# Nanobody recognition of a bacterial thioesterase domain-containing protein

The target was a bacterial thioesterase domain-containing protein.

Target sequence: MEQQDKFARLLGIKLEAASPGYARASLTVRPDMLNAVQVTQGGVTFTLADFAFAVASNSHGITSLALSTQLSFPGTSREGDRLIAEAREENSTKRTGLYTVEVRTAEGRLVGLFSGTVFRRSDLVADWMEKNADPGG

Starting nanobody, numbered sequentially along the chain: EVQLVESGGGLVQPGRSLTLSCAASGFAVSNFPVGWYRQAPGKQRELVAAIGDGSTDYADSVKGRFTISRDNAKNSIYLQMNSLRPEDTALYYCARLIFARGYYFPMYWGQGTQVTVSS

Backbone model:
């Protein structure tokens, strides 16, 4: 039953909520997620935001593939911080979607600002799984 | 407005069969991944079966005994449950899903229909 995003599982990412064009996900920063100056590796923040983006962008039943993503780091986080990513749909057409994701600590401090665009296919999500093992996010 | 209405639950003896139905409105069942979850008392909801375009997935505990299907003309989703066991006792929910990054995520739920398997 469980087809899993192994990297999200490794990072302990949990999906907390999803609705049309929206997703909230979280993780807790572990010591093995830190850079040499003891702040969270940017890739951890990116992966959390990208996870929320993938869920939100696929919330309409149509397979959506990422075209571009960008992340800015307006703040840092540290070991033990609970990071919360909230993805919101800014615009959606039949063929494209634009999403923003804010990543905040549990205290509300902004540590990531992510934007992403997707291309939408008209087929159902399951078609990709039948043709390929894991076509990517 | 999306609605999902389950029916067909009841009390059955171990080893018997039961068919659950789910009438969907506000969306076409052919356009979204859909599935069945169950929740036993004191436990979290768990995905039992899911169906997308051309594929089905089942929890290990029900493989070979349960079959999910849908009827696009009736806009309905079904769960055929054979060889029922007491551990299948639960409230069963129909759901419209999101499939992303290899996971199914429930977005809309029905009210549930109770299945009780006991002597």
């Amino acid at each position: 039953m469980e087809q899993q995003d192994k990297f999200a599982r490794l990072l302990g990412i949990k999906l907390e909520a999803a609705s049309p064009g929206y997703a909230r996900a979280s993780l807790t920063v572990r010591p093995d997620m830190l850079n040499a100056v003891q702040v969270t590796q940017g890739g951890v923040t990116f992966t959390l935001a990208d996870f929320a983006f993938a869920v939100a962008s696929n919330s309409h039943g149509i397979t959506s593939l990422a075209l571009s993503t960008q992340l800015s780091f307006p703040g840092t986080s540290r070991e033990g911080d609970r990071l919360i990513a909230e993805a919101r749909e800014e615009n959606s057409t039949k063929r494209t979607g634009l999403y923003t994701v804010e990543v905040r600590t549990a205290e509300g401090r902004l540590v990531g600002l992510f934007s992403g665009t997707v291309f939408r296919r008209s087929d159902l999500v399951a078609d990709w799984m039948e043709k390929n093992a894991d076509p990517g996010g | 407005e999306v609605q999902l209405v389950e029916s067909g639950g009841g009390l059955v003896q171990p080893g018997r069969s039961l068919t659950l139905s789910c009438a969907a409105s506000g969306f076409a069942v052919s356009n979204f991944p859909v599935g069945w979850y169950r929740q036993a008392p004191g436990k979290q909801r768990e995905l039992v079966a899911a169906i997308g375009d051309g594929s089905t997935d089942y929890a290990d505990s029900v493989k070979g005994r349960f079959t999910i299907s849908r009827d696009n003309a009736k806009n309905s989703i079904y769960l055929q449950m054979n060889s029922l066991r007491p551990e299948d006792t639960a409230l069963y929910y129909c759901a419209r899903l999101i499939f992303a990054r290899g996971y199914y995520f429930p977005m809309y739920w029905g009210q549930g229909t109770q299945v009780t398997v006991s002597s």

All structures and effects on binding were computational predictions rather than measurements.

## 1. Tyr103Val and Phe105Leu

For Tyr103Val with Phe105Leu, the predicted effect on binding was unfavorable. In the starting nanobody's CDR3, Tyr103 lay against target Gln3 and Gln4, and Phe105 against the target's hydrophobic Leu15, Phe51 and Val55. The candidate could not be placed reliably, perhaps because smaller aliphatic groups covered these surfaces less well than rings. The starting design remained the template for further mutation.

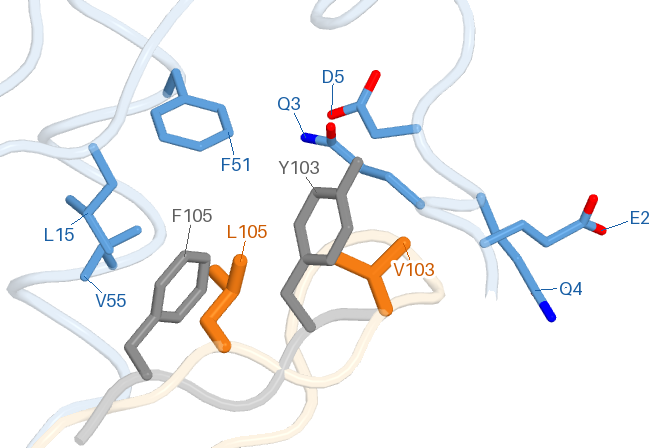
Tyr103Val and Phe105Leu (old side chains gray, new orange) with target Gln3, Gln4, Leu15, Phe51 and Val55 (blue). Only one of the repeated predictions is pictured each time, with dashes for its possible hydrogen bonds; the description keeps to bonds found in a majority of the models.

## 2. Ile98Gln and Ala100Phe

Ile98Gln and Ala100Phe were modeled together and appeared to impair binding. In CDR3, Ile98 had rested on target Asn58 and Ser59, and Ala100 on target Val55 and Asn58. No dependable arrangement emerged, possibly because this close fit tolerated neither extra polarity nor bulk, though either alone might have sufficed.

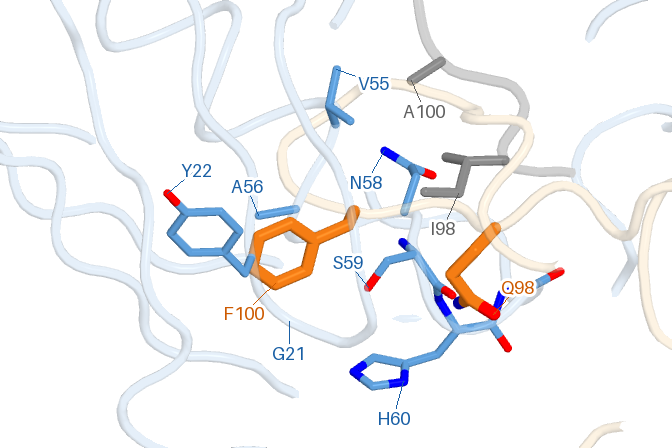
Ile98Gln and Ala100Phe, overlaid on the template pose, with target Val55, Asn58 and Ser59.

## 3. Tyr58Leu and Pro106Gln

With Tyr58Leu and Pro106Gln in place, the nanobody was expected to bind far better. CDR2 residue 58 only grazed target Met1 before and after, and CDR3 residue 106 had no lasting contact in either form. Elsewhere, framework Leu47 gained a backbone hydrogen bond to target Gln3, and binder Tyr103 reached target Glu2. Removing proline may have relaxed the loop, but neither mutation was tested alone. This candidate became the template.

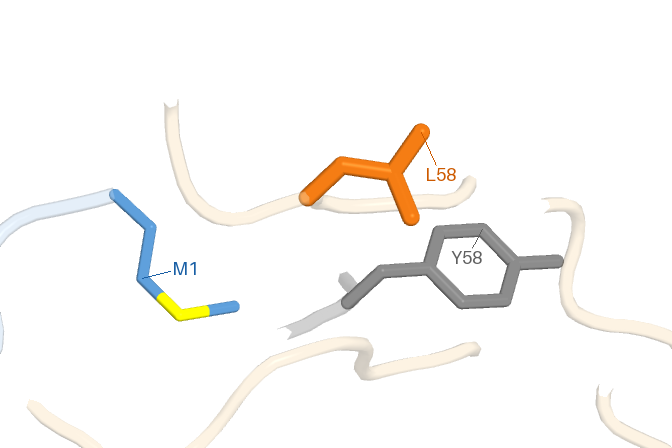
Tyr58Leu with target Met1.

## 4. Ser55His and Phe105Asp

Carrying Ser55His and Phe105Asp, the candidate was predicted to engage the target far worse than the template. Ser55 in CDR2 had no steady partner, whereas binder Phe105 covered target Leu15, Phe51 and Val55. The new binding geometry was uncertain, but burying a carboxylate on that hydrophobic patch would probably be costly.

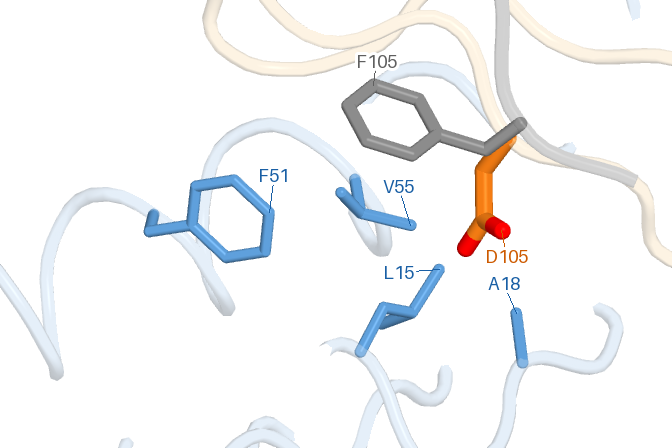
Phe105Asp, overlaid on the template pose, with target Leu15, Phe51 and Val55.

## 5. Phe99His and Arg101Lys

For Phe99His with Arg101Lys, both in CDR3, the computed verdict was strongly unfavorable. Residue 99 still brushed target Asn58, and lysine kept arginine's salt bridge to target Asp50 and its packing on target Ala54. These local contacts did not explain the decline, although the nanobody shifted and its Leu47 lost the backbone hydrogen bond to target Gln3.

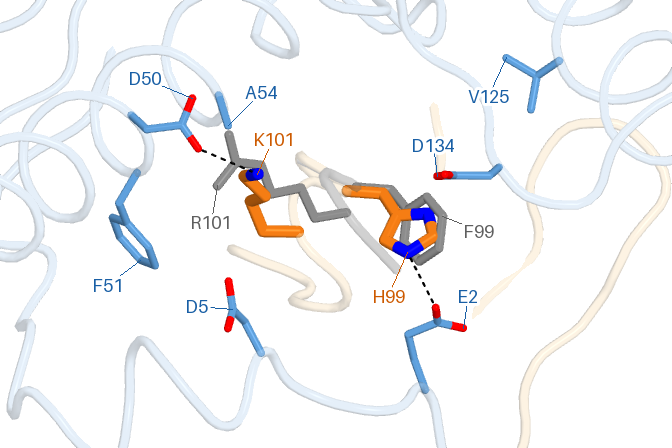
Phe99His and Arg101Lys with target Asp50, Phe51 and Ala54.

## 6. Gly54Pro and Tyr108Arg

When modeled, Gly54Pro and Tyr108Arg appeared to impair binding severely. Gly54 in CDR2 had made no persistent contact, and Tyr108 in CDR3 only skimmed target Pro20. Such sparse contacts did not explain why the candidate lacked a credible placement; proline may have distorted a turn suited to glycine.

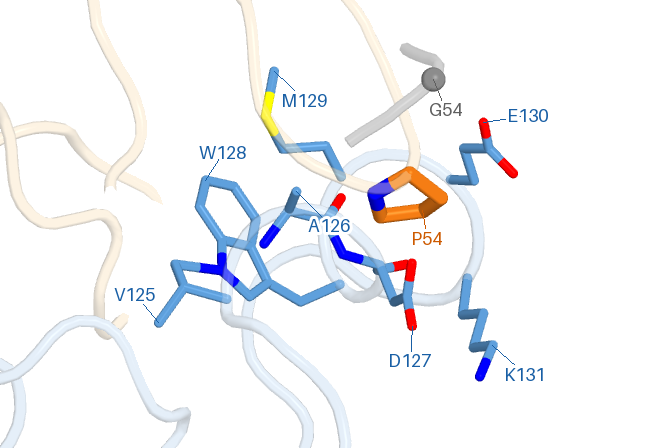
Gly54Pro, overlaid on the template pose, with target Val125 through Lys131.

## 7. Ala50Tyr and Arg96Glu

With Ala50Tyr and Arg96Glu, much weaker binding was expected. Ala50 in CDR2 had lightly touched target Met1, and Arg96 in CDR3 had grazed target Ser59. The new complex was poorly defined, so crowding by tyrosine and disturbance of CDR3 by charge reversal remained conjectures.

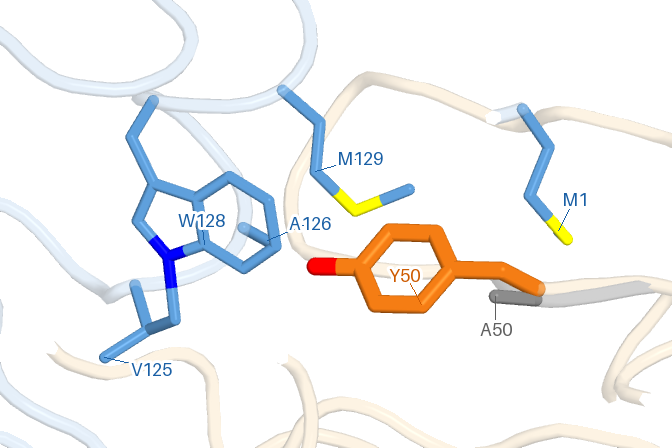
Ala50Tyr, overlaid on the template pose, with target Met1, Trp128 and Met129.

## 8. Asp53Gly and Leu58Tyr

With Asp53Gly and Leu58Tyr in CDR2, predicted engagement was better than the template's. Asp53 had lacked a stable contact, while Gly53 just reached target Ala126; the restored Tyr58 grazed target Met1 as leucine had. Losing a charge or gaining flexibility may have eased the loop's approach, although the mutations were not separated. Both were carried forward.

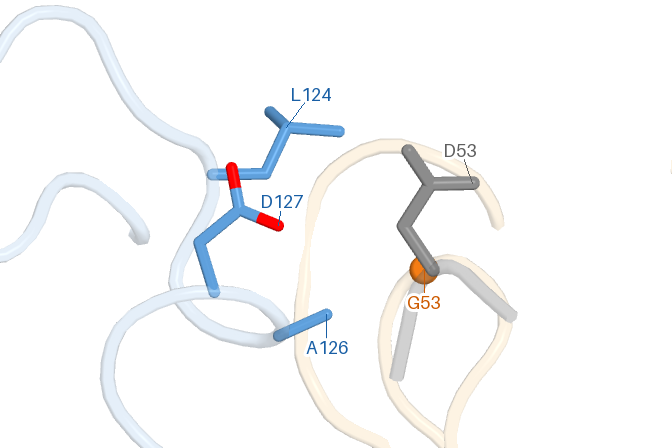
Asp53Gly with target Leu124, Ala126 and Asp127.

## 9. Ser55Arg and Ile98Leu

The prediction for Ser55Arg with Ile98Leu was strongly unfavorable. In this template, binder Ser55 hydrogen-bonded to target Glu130, and binder Ile98 fitted against target Val55, Asn58 and Ser59. No trustworthy pose resulted. Arginine may have been too long to replace serine, or leucine's different branching may have spoiled the fit.

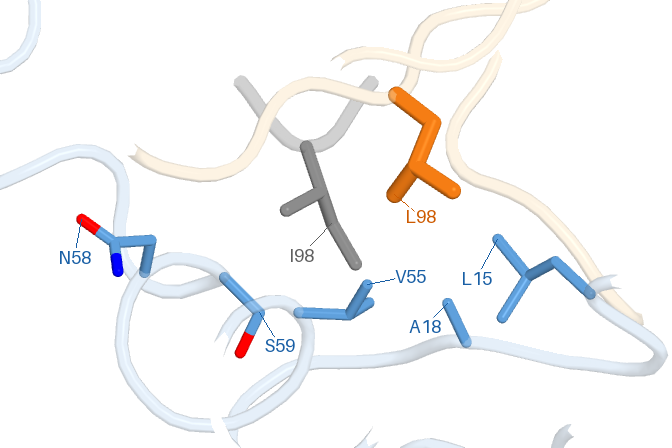
Ile98Leu with target Val55, Asn58 and Ser59.

## 10. Tyr103Ser and Phe105Tyr

Modeling Tyr103Ser with Phe105Tyr suggested impaired binding. Binder Tyr103 had packed against target Glu2, Gln4 and Asp5; serine instead hydrogen-bonded to target Gln3 and the Gln4 backbone. Binder Tyr105 kept the hydrophobic patch and also bonded to target Gln3, while framework Leu47 lost its bond to that residue. The new polar contacts apparently did not repay the losses.

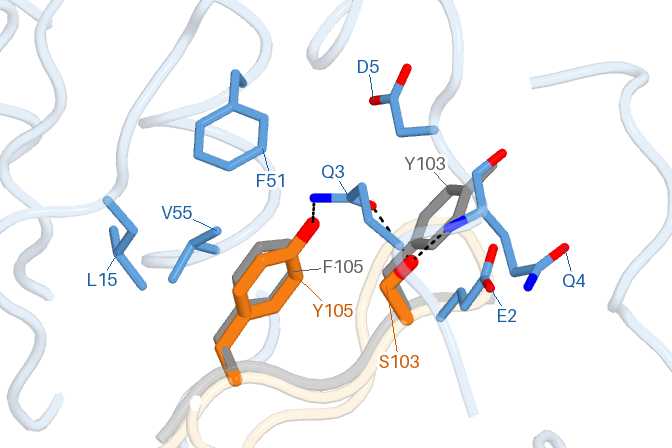
Tyr103Ser and Phe105Tyr with target Gln3, Gln4, Leu15, Phe51 and Val55.

## 11. Ser55Gly and Arg96Ser

Bearing Ser55Gly and Arg96Ser, the nanobody was expected to bind far worse. Glycine removed the hydroxyl that had bonded to target Glu130. Binder Arg96 had only brushed target Pro20 and Ser59, but may have supported CDR3. The candidate's position was unresolved, leaving either explanation open.

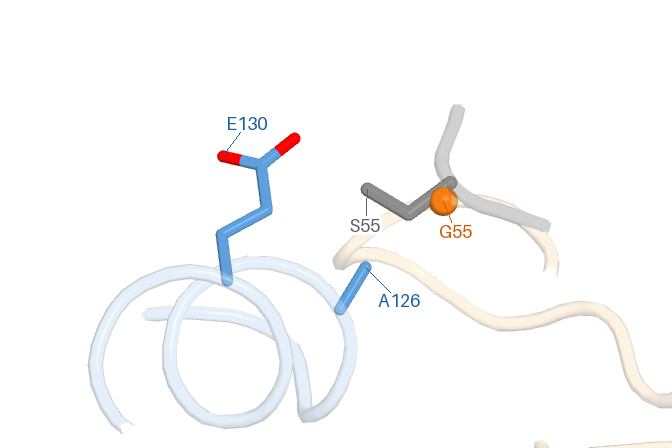
Ser55Gly, overlaid on the template pose, with target Ala126 and Glu130.

## 12. Phe105Tyr and Met107Ser

With Phe105Tyr and Met107Ser, computed engagement fell below the template's. Binder residue 105 still covered target Leu15, Phe51 and Val55. Met107 in CDR3 had spanned target Ser19, Pro20 and Ser59, whereas serine met only target Ala18. Losing methionine's long, nonpolar reach seemed the likelier cause.

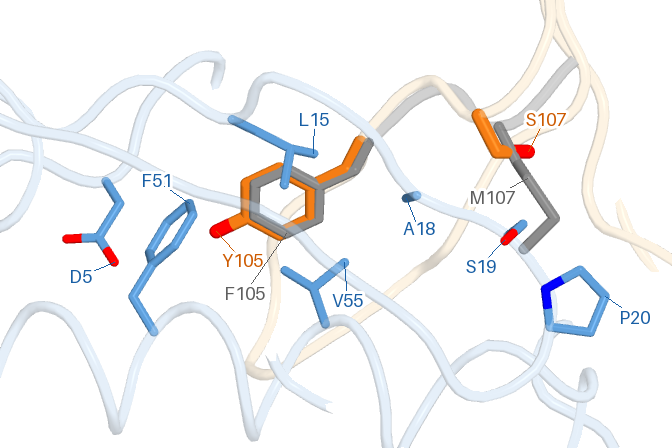
Phe105Tyr and Met107Ser with target Leu15, Ala18, Ser19, Pro20 and Phe51.

## 13. Tyr103Leu and Tyr108Arg

For Tyr103Leu with Tyr108Arg, the predicted effect was markedly unfavorable. Binder Tyr103 had lain along target Glu2, Gln4 and Asp5, while binder Tyr108 scarcely met target Pro20. No reliable complex emerged. Leucine may have suited that polar stretch poorly, but Arg108, shared with candidate 6, was also suspect.

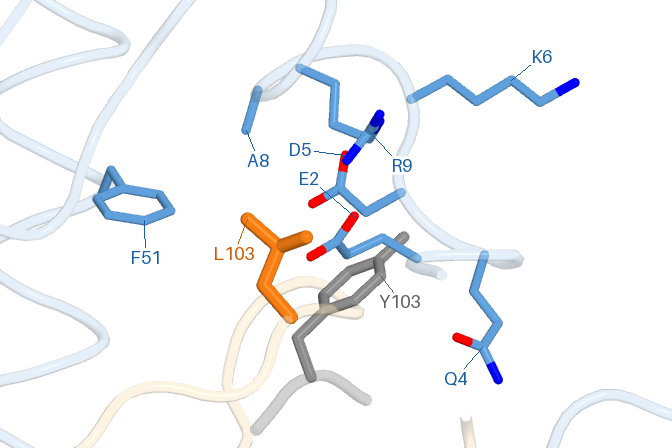
Tyr103Leu with target Glu2, Gln4 and Asp5.

## 14. Phe99Tyr and Tyr103His

Phe99Tyr and Tyr103His, modeled together, appeared to weaken binding greatly. Binder residue 99 rested on target Trp128 and Met129 in both forms. Binder His103 packed along target Met1 through Gln4 and hydrogen-bonded to the backbone of target Glu2, Gln3 and Gln4, but gave up tyrosine's contact with target Asp5. Binder Leu47 lost its bond to target Gln3, and binder Tyr104 its packing on target Met1. Histidine may have rearranged the target's N-terminus at their expense.

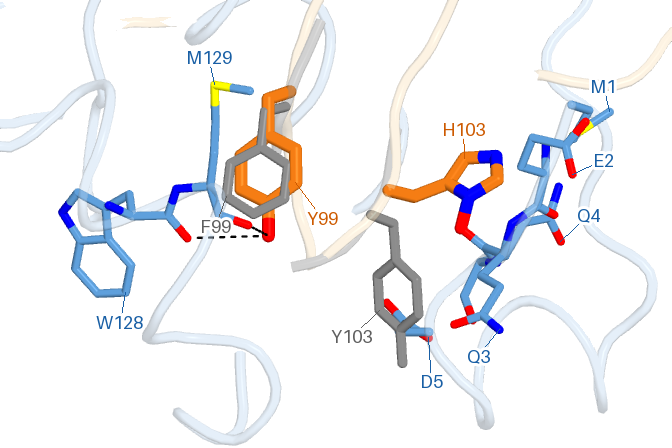
Phe99Tyr and Tyr103His with target Met1 through Asp5, Trp128 and Met129.

## 15. Asp57Ser and Phe105Tyr

With Asp57Ser and Phe105Tyr, the nanobody was expected to bind about as well as before. Asp57 in CDR2 had packed against target Met1, which serine barely reached, and binder Tyr105 preserved phenylalanine's hydrophobic contacts. Tyrosine therefore seemed tolerated, although opposing effects could have canceled. The template was unchanged.

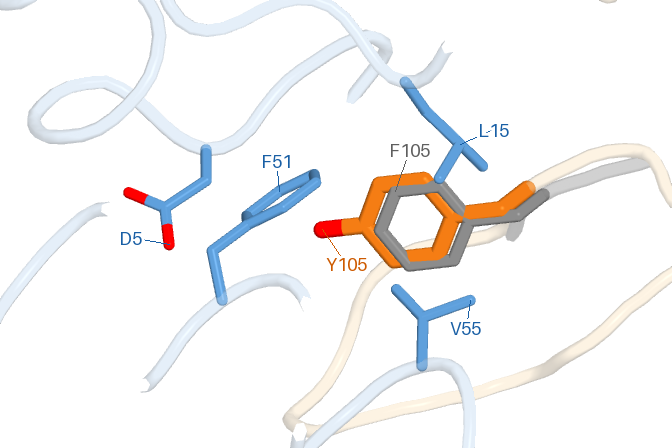
Phe105Tyr with target Asp5, Leu15, Phe51 and Val55.

## 16. Phe32Gly and Phe105Tyr

With Phe32Gly and Phe105Tyr, the candidate was predicted to engage the target better than the template. Phe32 in CDR1 had leaned on target His60 and Gly61; glycine merely grazed the latter. Binder Tyr105 kept the hydrophobic patch and added a hydrogen bond to target Asp5, while binder Met107 gained target Ala18. Removing the CDR1 ring may have let CDR3 settle, since Tyr105 had brought no gain in other pairings. Both mutations entered the template.

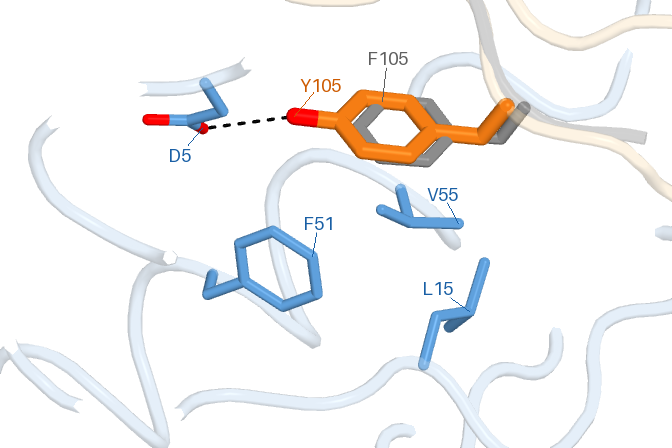
Phe105Tyr with target Asp5, Leu15, Phe51 and Val55.

## 17. Gly52Phe and Asp57Tyr

The computed verdict on Gly52Phe with Asp57Tyr was strongly unfavorable. In CDR2, Gly52 had skimmed target Ala126, and Asp57 had rested on target Met1. The candidate found no convincing orientation, perhaps because this part of the interface lacked room for the added rings.

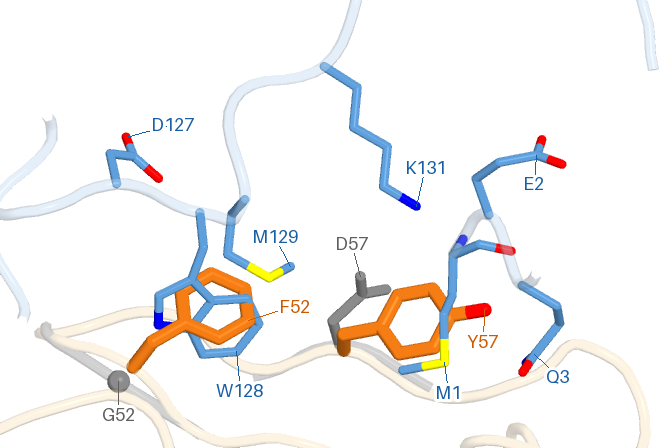
Gly52Phe and Asp57Tyr, overlaid on the template pose, with target Met1, Trp128 and Met129.

## 18. Pro33Ala and Ala50Leu

In the model, Pro33Ala and Ala50Leu appeared to impair binding severely. Pro33 in CDR1 had packed against target Trp128, and binder Ala50 had just touched target Met1. Placement became uncertain. Loss of the proline ring may have mattered, as may bulk at binder position 50, echoing candidate 7.

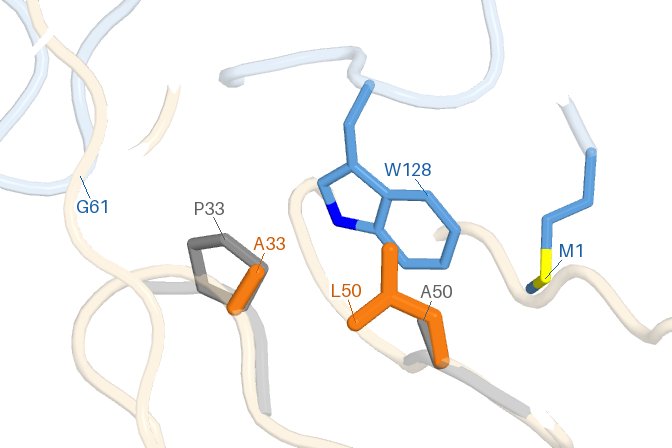
Pro33Ala and Ala50Leu, overlaid on the template pose, with target Met1, Gly61 and Trp128.

## What the predictions favored

Candidate 16 ranked highest, with predicted binding far better than that of the starting design. It carried Phe32Gly, Asp53Gly, Phe105Tyr and Pro106Gln.

Final sequence: EVQLVESGGGLVQPGRSLTLSCAASGFAVSNGPVGWYRQAPGKQRELVAAIGGGSTDYADSVKGRFTISRDNAKNSIYLQMNSLRPEDTALYYCARLIFARGYYYQMYWGQGTQVTVSS

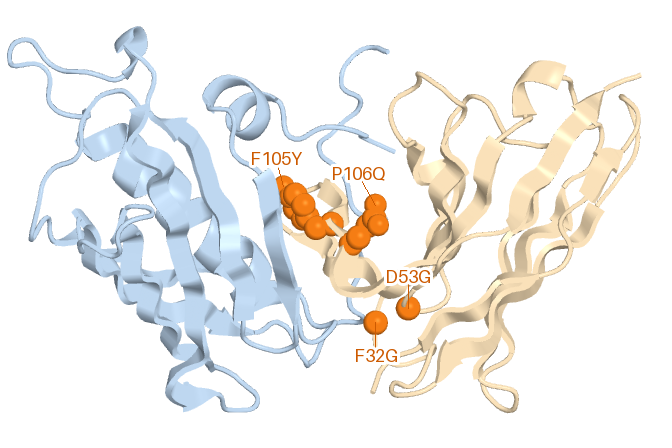
The final complex, with the target pale blue, the nanobody pale orange and side chains differing from the start as orange spheres.

The predictions favored an interface carried by CDR3. Binder position 105 called for an aromatic ring on target Leu15, Phe51 and Val55, with tyrosine also able to reach target Asp5. The preferred designs kept Tyr103 along the target's polar N-terminus, Arg101 paired with target Asp50, beta-branched Ile98 and small Ala100 against the target helix around Asn58, and long Met107 across target Ala18 to Pro20 and Ser59.

Around this core, binder Pro33 and Phe99 packed against target Trp128, binder Leu47, Asp57 and Tyr104 met target Met1, and framework Gln44 and Leu47 hydrogen-bonded to target Gln4 and Gln3, respectively. The best combination also had glycine at binder positions 32 and 53 and glutamine at 106.

Because mutations came in pairs, individual preferences remained inferences. Within that limit, the predictions argued against bulk at binder positions 50, 52 and 100, proline at 54, arginine at 108, and replacement of Ser55 or Arg96. They also disfavored a nonaromatic residue at 105, a short polar one at 107, and trading Tyr103's packing for extra hydrogen bonds.